# Designing a minibinder against a Streptomyces GyrI-like domain-containing protein

Target, a GyrI-like domain-containing protein from Streptomyces: MEYRTVRERSAIGIREVVDRQDVASWWQGALGELCGFVAARGLRCTGPIGGLFASELLQDERGEALVFVPVDGDARPVGRIDPVVVPGAELAVAIHRGPLQTIDLTYGDLCVYAARHEIGVDGPLREFYLRGPLDVTDEHDWVTEVGWPIFRSNG

Starting minibinder: SLFRRLLERRLRRLERRKEYLLMAYYYFRAEGRERYEAFRRRREEEEDGEEEEEEEEEFEEYMRRLYAMLSLMEELLEEMEEEIEELKEALR

This is the structural model for those sequences.
């Protein structure tokens, strides 16, 4: 468990407002489409593939989700793939190893850790697929960094 | 006064921290309930129970970890509520 500052990055991605119950299937389709586009165009990625999931998805039944690939230069929009800017943030981060089905436990551990250190969490959940489904077939070998933007109670 | 302003700022920030932790708490509790119900439905739809002992053990471990985590969040939320009430009293 640690804190990490990430800079704003230019990327391409798929951004949509989705129902909470549809996020997993949406994610699989969007990730596949985006990665196929990267491969077909031979784009040079400048960082890991990632996702942003709006905090409204925690409370409401519906919120914004983004899957993105950091890239250099401009990309022309195609279908639902558009240029996007991934905002900078200060994050509480942890490594989730293995299948994503239990990723909620890792996010929960971040929440508990932050709260014990008098740090709040707010804003979109972030995922960085360091070693994901496009890198290895066996999901037990997946490595995902999860991040939650933080704010401090003492000003 | 400067002291009163400092306390008011501390109260607002603590209320915000509590709000977001409570939101997370309800989210994880709801996720746990949904996963439990899905597991129960899957077991009822499958033919016999002799085949997936390992899967059942993994699910029980997930639930154990989830409930432990939720219990810690409840403790933290109670502590925040107590501090909020103390700050409100000091500002009366």
């Amino acid at each position: 468990m640690e804190y990490r500052t990430v800079r704003e990055r230019s990327a391409i991605g798929i951004r949509e407002v989705v129902d909470r119950q549809d996020v997993a299937s949406w994610w699989q389709g969007a990730l596949g489409e985006l990665c196929g586009f990267v491969a077909a165009r031979g784009l040079r990625c400048t960082g890991p593939i990632g996702g942003l999931f709006a905090s409204e998805l925690l409370q409401d039944e519906r919120g914004e989700a983004l899957v993105f690939v950091p890239v250099d230069g401009d990309a022309r929009p195609v279908g639902r793939i558009d240029p996007v800017v991934v905002p900078g943030a200060e994050l509480a981060v942890a490594i989730h190893r293995g299948p994503l089905q239990t990723i909620d436990l890792t996010y929960g551990d971040l929440c508990v850790y932050a709260a014990r250190h008098e740090i709040g969490v707010d804003g979109p959940l972030r995922e960085f697929y360091l070693r994901g489904p496009l890198d290895v077939t066996d999901e037990h070998d997946w490595v995902t960094e999860v991040g939650w933007p933080i704010f401090r109670s003492n000003g | 006064s400067l002291f009163r302003r400092l306390l008011e700022r501390r109260l607002r920030r603590l209320e915000r921290r509590k709000e977001y932790l409570l939101m997370a708490y309800y989210y994880f509790r709801a996720e746990g309930r949904e996963r439990y119900e899905a597991f129960r439905r899957r077991r009822e739809e499958e033919e016999d129970g002799e085949e997936e002992e390992e899967e059942e053990e993994e699910f029980e471990e997930y639930m154990r970890r989830l409930y432990a985590m939720l219990s810690l969040m409840e403790e933290l939320l109670e502590e925040m509520e107590e501090e909020i009430e103390e700050l409100k009293e000091a500002l009366r």

Every structure and outcome here is a computed prediction, and none is a laboratory measurement.

Mutant 1. With p.Arg17Ala/p.Phe28Ser, predicted affinity is lower than for the parent (the best design so far, here the starting one). Both positions lie in the binder's first helix. Arg17 hydrogen-bonds to the backbone of target Ala115 and touches Glu118, Gly120, Phe151 and Ser153, whereas alanine reaches only Glu118. Phe28 covers target Asp104, Tyr107 and Gly108, but serine merely grazes Asp104. Either truncation could explain the loss.

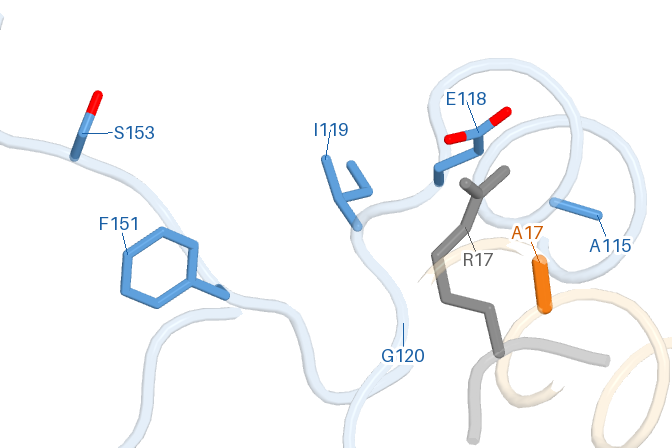
Binder p.Arg17Ala near target Ala115, Glu118 and Gly120, with the old side chain gray, the new one orange and target residues blue. These views use one predicted model apiece and draw its polar contacts as dashes; the text goes by what most predictions agree on, which may be fewer bonds.

Mutant 2. The predicted effect of p.Phe28Asn/p.Leu76Ala is strongly negative. In the parent, Phe28 lies over target Tyr107 and Gly108, while Leu76, in the binder's second helix, meets target Val112 and Arg116. The mutant cannot be placed reliably, so its contacts are unknown. Shrinking both hydrophobic side chains plausibly removes too much buried surface.

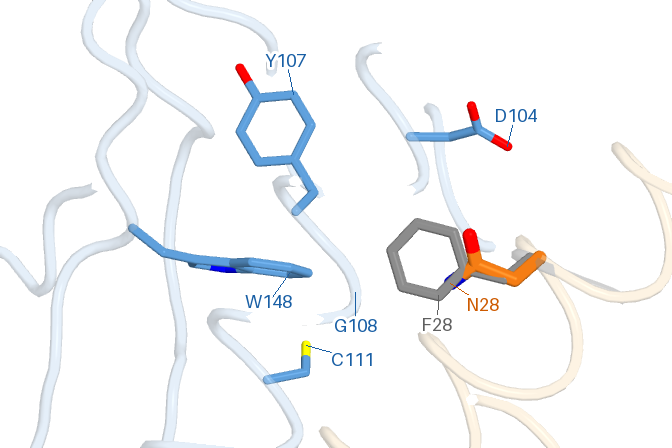
Binder p.Phe28Asn, overlaid on the parent's pose, near target Asp104, Tyr107 and Gly108.

Mutant 3. The pair p.Tyr27Phe/p.Met73Leu is predicted to bind much more tightly, and becomes the parent. Binder residue 27, in the first helix, loses its hydroxyl but stays against target Arg20 and Leu58. In the second helix, Leu73 keeps methionine's contact with target Val112 and gives up Gly108. Elsewhere, binder Arg10 and Arg17 form new polar contacts with target Glu118, while binder Arg16 loses its salt bridge to Asp122. Less flexibility at 73 or one less hydroxyl to desolvate may help, but the contacts do not clearly explain so large a gain.

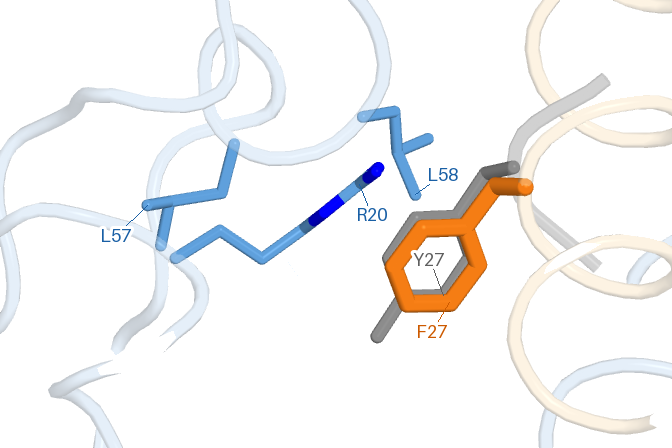
Binder p.Tyr27Phe beside target Arg20, Leu57 and Leu58.

Mutant 4. Combining p.Phe27Trp/p.Phe28Met/p.Leu76Met gives a much poorer predicted binder. Trp27 adds target Asp104 and Tyr107 to the old ring's contacts. Met28 keeps target Gly108 but trades Tyr107 and Cys111 for Asp104 and Leu105, and Met76 keeps Val112 while losing Arg116. All three replacements are hydrophobic, which suggests that shape matters as well as greasiness.

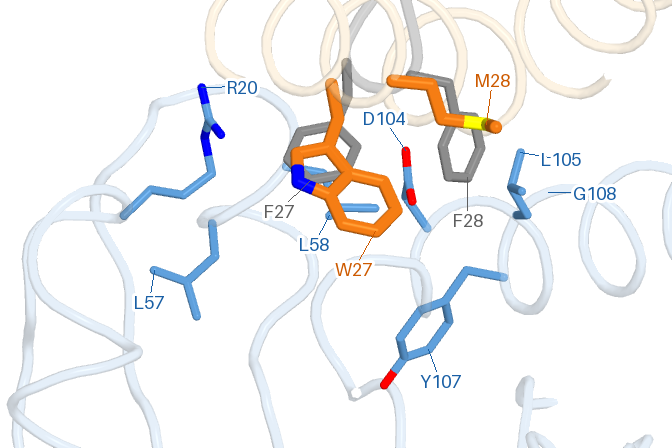
Binder p.Phe28Met and p.Phe27Trp near target Arg20, Leu58, Asp104 and Tyr107.

Mutant 5. The set p.Arg13Asp/p.Ala24Tyr/p.Met69Ile is computed to be favorable, and is carried forward as the parent. In the first helix, Ala24 only brushes target Cys111, whereas tyrosine reaches Leu58, Cys111 and Trp148. In the second, Ile69 adds target Leu105 to methionine's contact with Gly108. Asp13 replaces an arginine with no lasting contact and sits near the like-charged target Glu118. Fuller hydrophobic packing probably drives the gain, though no substitution is tested alone.

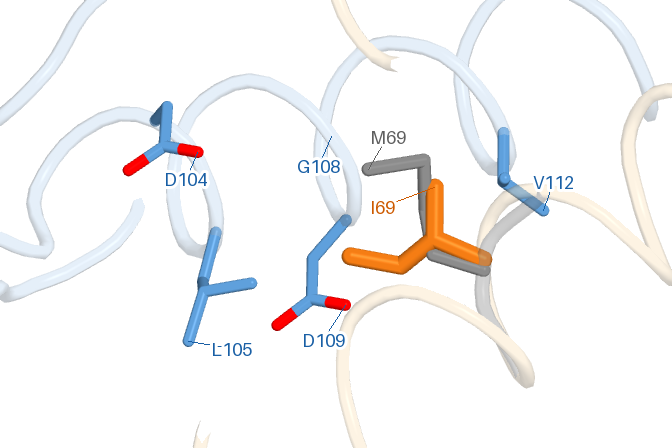
Binder p.Met69Ile near target Leu105, Gly108 and Val112.

Mutant 6. Predicted affinity is about the same with p.Ala30Lys/p.Leu66Arg, so the parent stays. Arg66, in the second helix, retains leucine's contact with target Leu105 and adds a salt bridge to Asp104. Lys30, replacing an alanine with no stable contact, pairs with target Glu61 but also approaches the positive Arg20. Salt bridges may yield little once desolvation and nearby repulsion are paid for.

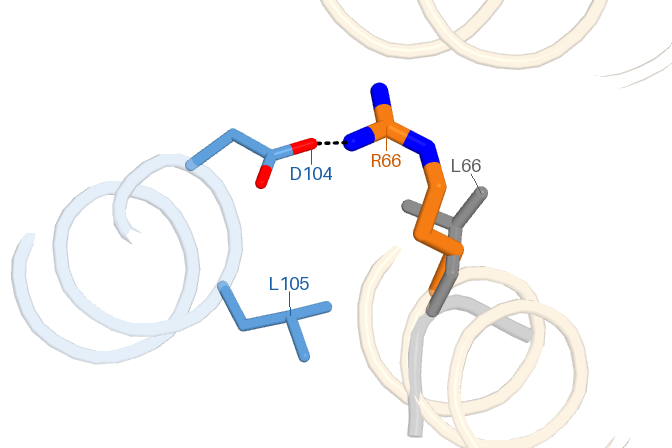
Binder p.Leu66Arg beside target Asp104 and Leu105.

Mutant 7. With p.Phe28Ala/p.Leu76Gly, predicted affinity is far lower. Binder residue 28 loses target Tyr107, Gly108 and Cys111, and residue 76 loses Arg116. Binder Tyr24 picks up target Tyr107 and a backbone hydrogen bond to Asp104, apparently without compensating. Glycine may also destabilize the binder's helix.

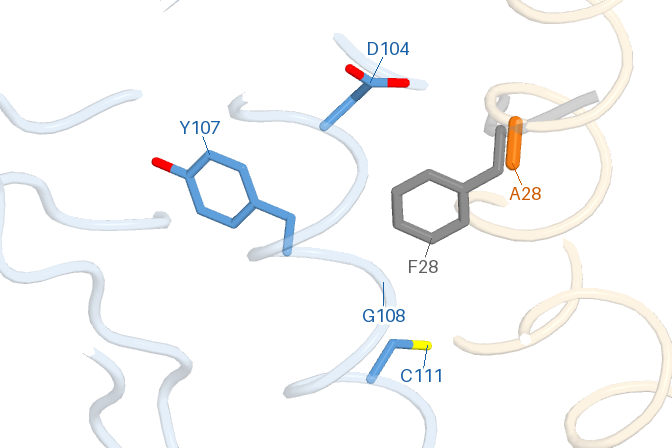
Binder p.Phe28Ala near target Tyr107, Gly108 and Cys111.

Mutant 8. The predicted effect of p.Glu31Arg/p.Glu56Arg/p.Leu76Phe is roughly neutral, and the parent is kept. Arg31, in the first helix, turns a like-charge encounter with target Asp104 into a salt bridge. Phe76 adds target Ala115 to its contact with Arg116, and binder residue 56 has no stable contact either way. Binder Arg17 swaps its backbone hydrogen bonds for a salt bridge to target Glu118. Better-looking contacts need not add up to a better prediction.

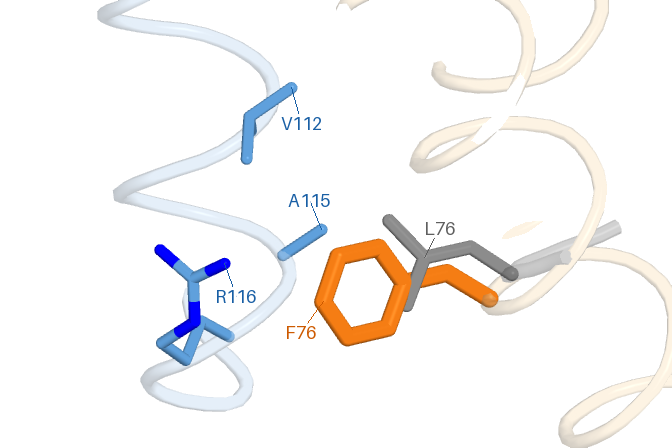
Binder p.Leu76Phe near target Val112, Ala115 and Arg116.

Mutant 9. The pair p.Phe28Arg/p.Arg65Lys is computed to be highly unfavorable, and no dependable binding arrangement emerges. In the parent, second-helix Arg65 rests against target Leu105 and forms a salt bridge with Asp109. Lysine at least keeps that charge, so the likelier cause is putting a charge where Phe28 covers target Tyr107, Gly108 and Cys111.

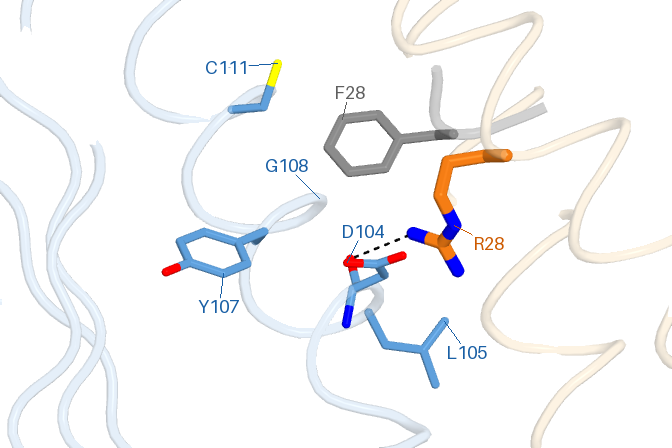
Binder p.Phe28Arg near target Asp104, Tyr107, Gly108 and Cys111.

Mutant 10. The combination p.Glu31Phe/p.Leu66Ile/p.Ile69Thr is predicted to bind more weakly. Phe31 replaces a like-charge approach to target Asp104 with simple contact, and Ile66 keeps target Leu105. Thr69 retains target Gly108 but loses Leu105, and binder Arg17 loses its backbone hydrogen bonds. The smaller, more polar residue at 69 is a reasonable suspect.

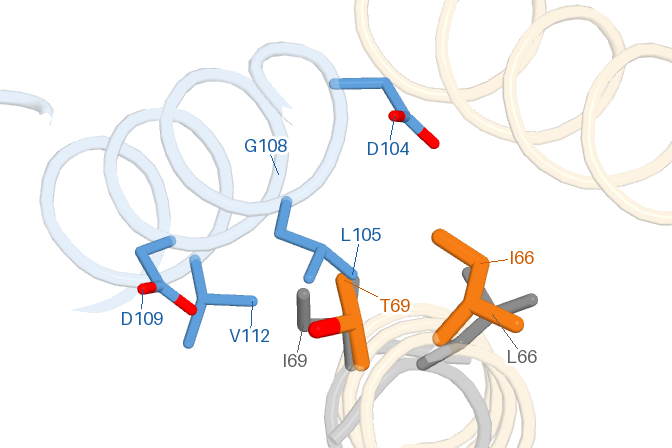
Binder p.Ile69Thr and p.Leu66Ile near target Leu105 and Gly108.

Mutant 11. Introducing p.Phe28Val/p.Arg65Leu makes a poorer predicted binder. Val28 touches only target Asp104, leaving the surface that the ring covered. Leu65 keeps target Leu105 but cannot pair with Asp109, and binder Tyr24 loses target Leu58. Lost packing and the lost salt bridge could both contribute.

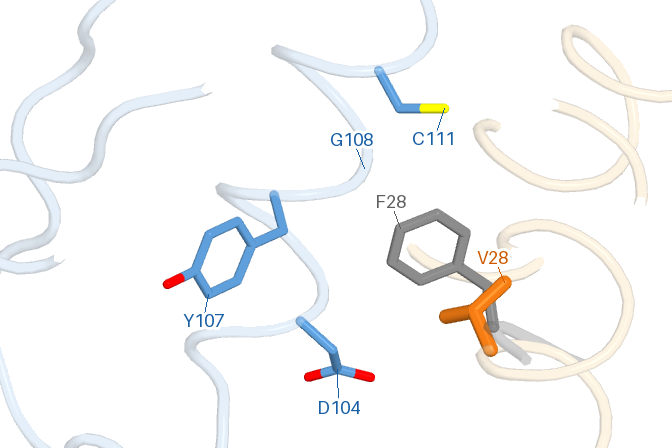
Binder p.Phe28Val near target Asp104, Tyr107, Gly108 and Cys111.

Mutant 12. For p.Phe27His/p.Leu73Asn, the predicted effect is strongly negative. His27 keeps target Arg20 and Leu58, adds Gln59 and hydrogen-bonds to the Leu58 backbone. Asn73, however, only skims target Cys111 and Val112, where leucine sat against Val112. An amide on this nonpolar patch probably loses water without finding a partner, although the more polar ring at 27 may share the blame.

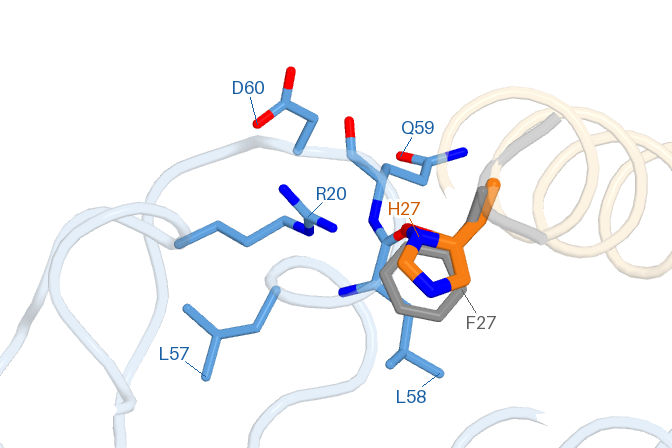
Binder p.Phe27His near target Arg20, Leu58 and Gln59.

Mutant 13. The pair p.Arg17Asn/p.Leu66Asn leaves predicted affinity essentially unchanged, and is not carried forward. Asn17 gives up arginine's hydrogen bonds to the backbone of target Glu118 and Gly120, and Asn66 makes only glancing contact with target Asp104 and Leu105. Neither original side chain seems essential, which in hindsight points to p.Phe28Ser in mutant 1.

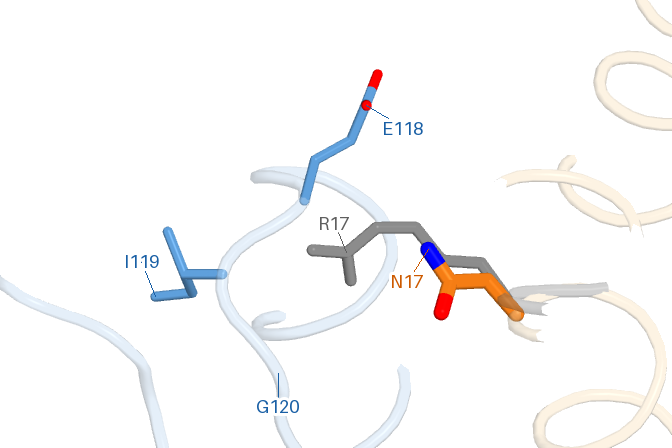
Binder p.Arg17Asn beside target Glu118, Ile119 and Gly120.

Mutant 14. With p.Arg17Glu/p.Leu21Phe, the design is predicted to bind about as tightly as the parent, which is retained. Glu17 still touches target Glu118 but loses the backbone hydrogen bonds. One turn along the helix, Phe21 extends leucine's contact with target Ala115 to Cys111 and Ala114. The effects may cancel, or both may be small.

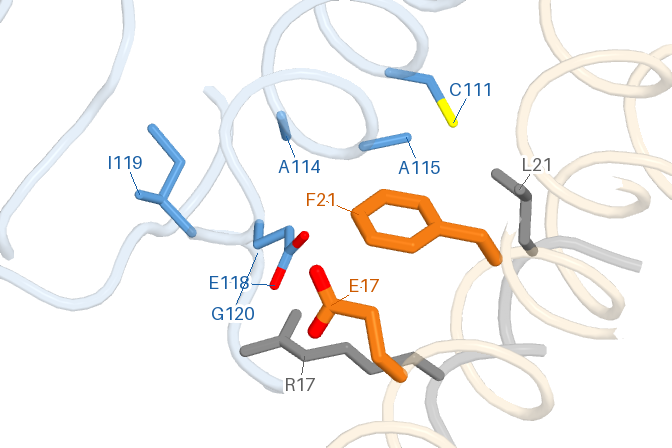
Binder p.Arg17Glu and p.Leu21Phe near target Cys111, Ala114, Ala115 and Glu118.

Mutant 15. The first-helix set p.Leu6Arg/p.Tyr20Ile/p.Ala30Lys is computed to be about neutral, and the parent stands. Binder residue 6 has no lasting contact before or after, and Ile20 loses only tyrosine's faint contacts with target Gln59 and Asp122. Lys30 again sits between attraction to target Glu61 and repulsion from Arg20. These positions appear peripheral.

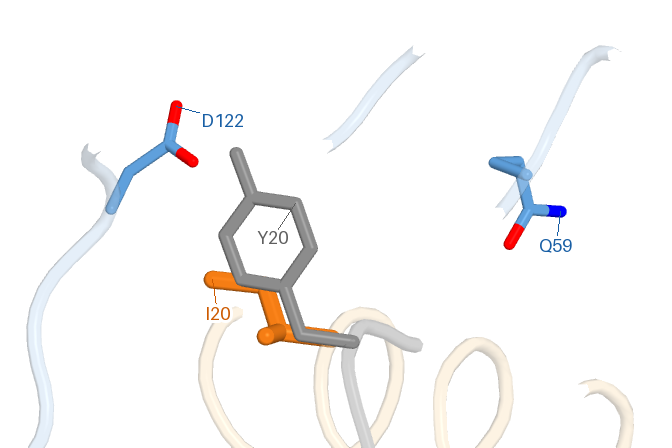
Binder p.Tyr20Ile near target Gln59 and Asp122.

Mutant 16. Predicted affinity is lower with p.Phe28His/p.Arg35Lys. Lys35 preserves arginine's salt bridge to target Asp104 and its hydrogen bond to the Gln101 backbone. His28 touches target Asp104 and Gly108 but loses Tyr107 and Cys111, and binder Leu66 loses target Leu105. A smaller, polar ring appears to be an inadequate stand-in for phenylalanine.

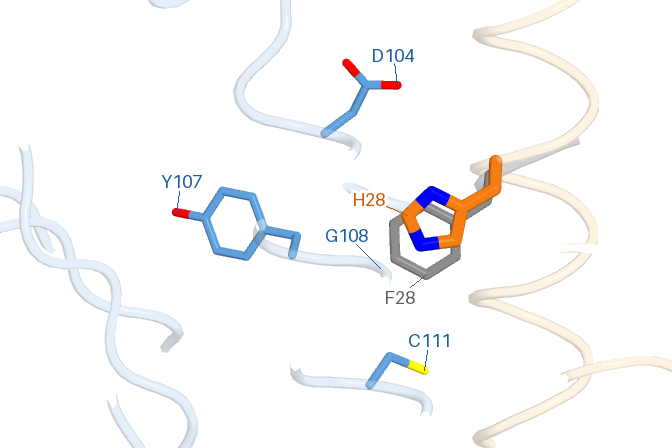
Binder p.Phe28His near target Asp104, Tyr107, Gly108 and Cys111.

Mutant 17. The pair p.Phe27Trp/p.Phe28Arg is predicted to bind far more weakly. Trp27 keeps target Arg20 and Leu58. Arg28 forms a salt bridge with target Asp104 but abandons Tyr107, Gly108 and Cys111, while binder Tyr24 loses target Trp148. The ion pair seems a poor exchange for that packing, though tryptophan's bulk may also contribute.

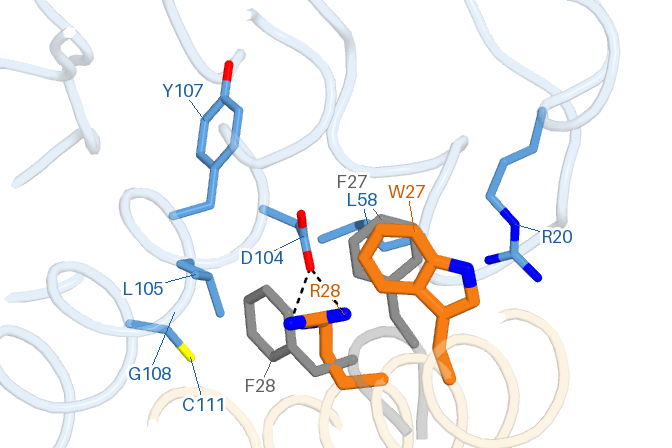
Binder p.Phe28Arg and p.Phe27Trp near target Arg20, Leu58, Asp104 and Tyr107.

Mutant 18. The predicted effect of p.Tyr20Gln/p.Arg65Val is negative. Gln20 turns a marginal contact with target Asp122 into a hydrogen bond. Val65 keeps target Leu105 but loses the salt bridge to Asp109. Since binder position 20 tolerated isoleucine, losing Arg65 is the likelier cause.

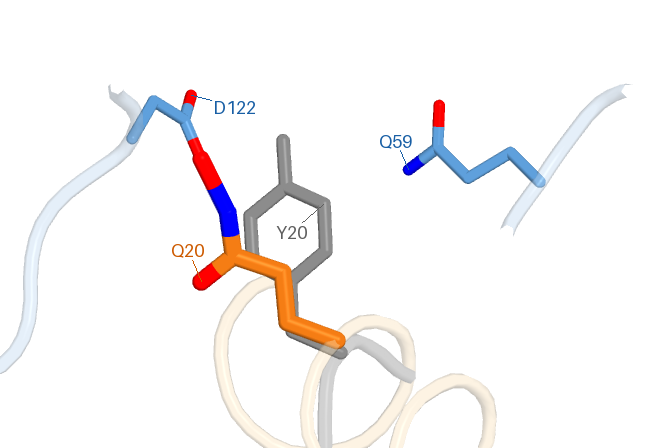
Binder p.Tyr20Gln near target Gln59 and Asp122.

The best design overall is mutant 5, which carries p.Arg13Asp/p.Ala24Tyr/p.Tyr27Phe/p.Met69Ile/p.Met73Leu. It is a much better predicted binder than the starting design, and its interface is modelled with confidence.

Final minibinder: SLFRRLLERRLRDLERRKEYLLMYYYFFRAEGRERYEAFRRRREEEEDGEEEEEEEEEFEEYMRRLYAILSLLEELLEEMEEEIEELKEALR

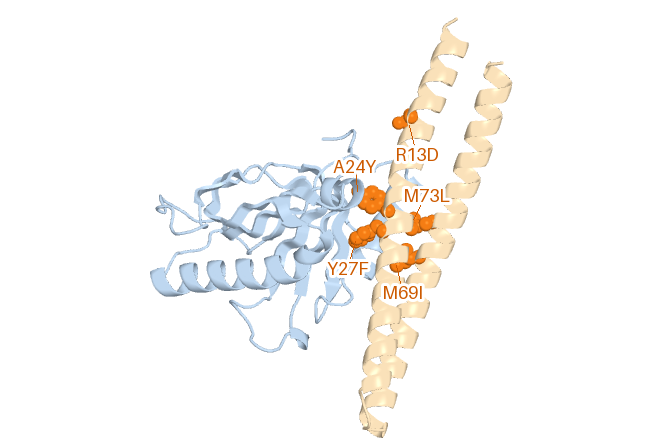
The final complex, with the target pale blue, the binder pale orange and side chains that differ from the start as orange spheres.

The predictions favor close hydrophobic packing along the target helix running from Asp104 to Arg116. Binder Phe28 has the strongest support, probably because target Gly108, lacking a side chain, leaves room for a flat nonpolar ring beside Tyr107 and Cys111. Every mutant replacing it is a poorer predicted binder, although each carries other substitutions too. Beside it, the favored binder residues are Tyr24, reaching target Leu58, Cys111 and Trp148, and Phe27, against target Arg20 and Leu58.

On the binder's second helix, the predictions favor aliphatic Ile69 and Leu73 over target Leu105, Gly108 and Val112, with leucine or phenylalanine at 76. Binder Arg65 looks worth keeping for its salt bridge to target Asp109. Binder Arg35 and Tyr62 engage target Asp104 in both the starting and final designs, but their importance is not established. Binder positions 17, 20, 30 and 66 appear tolerant, and extra salt bridges bring no clear predicted gain. The changes to avoid are replacing the ring at 28, putting polar side chains at 69 or 73, and trading nonpolar packing for a new hydrogen bond or ion pair.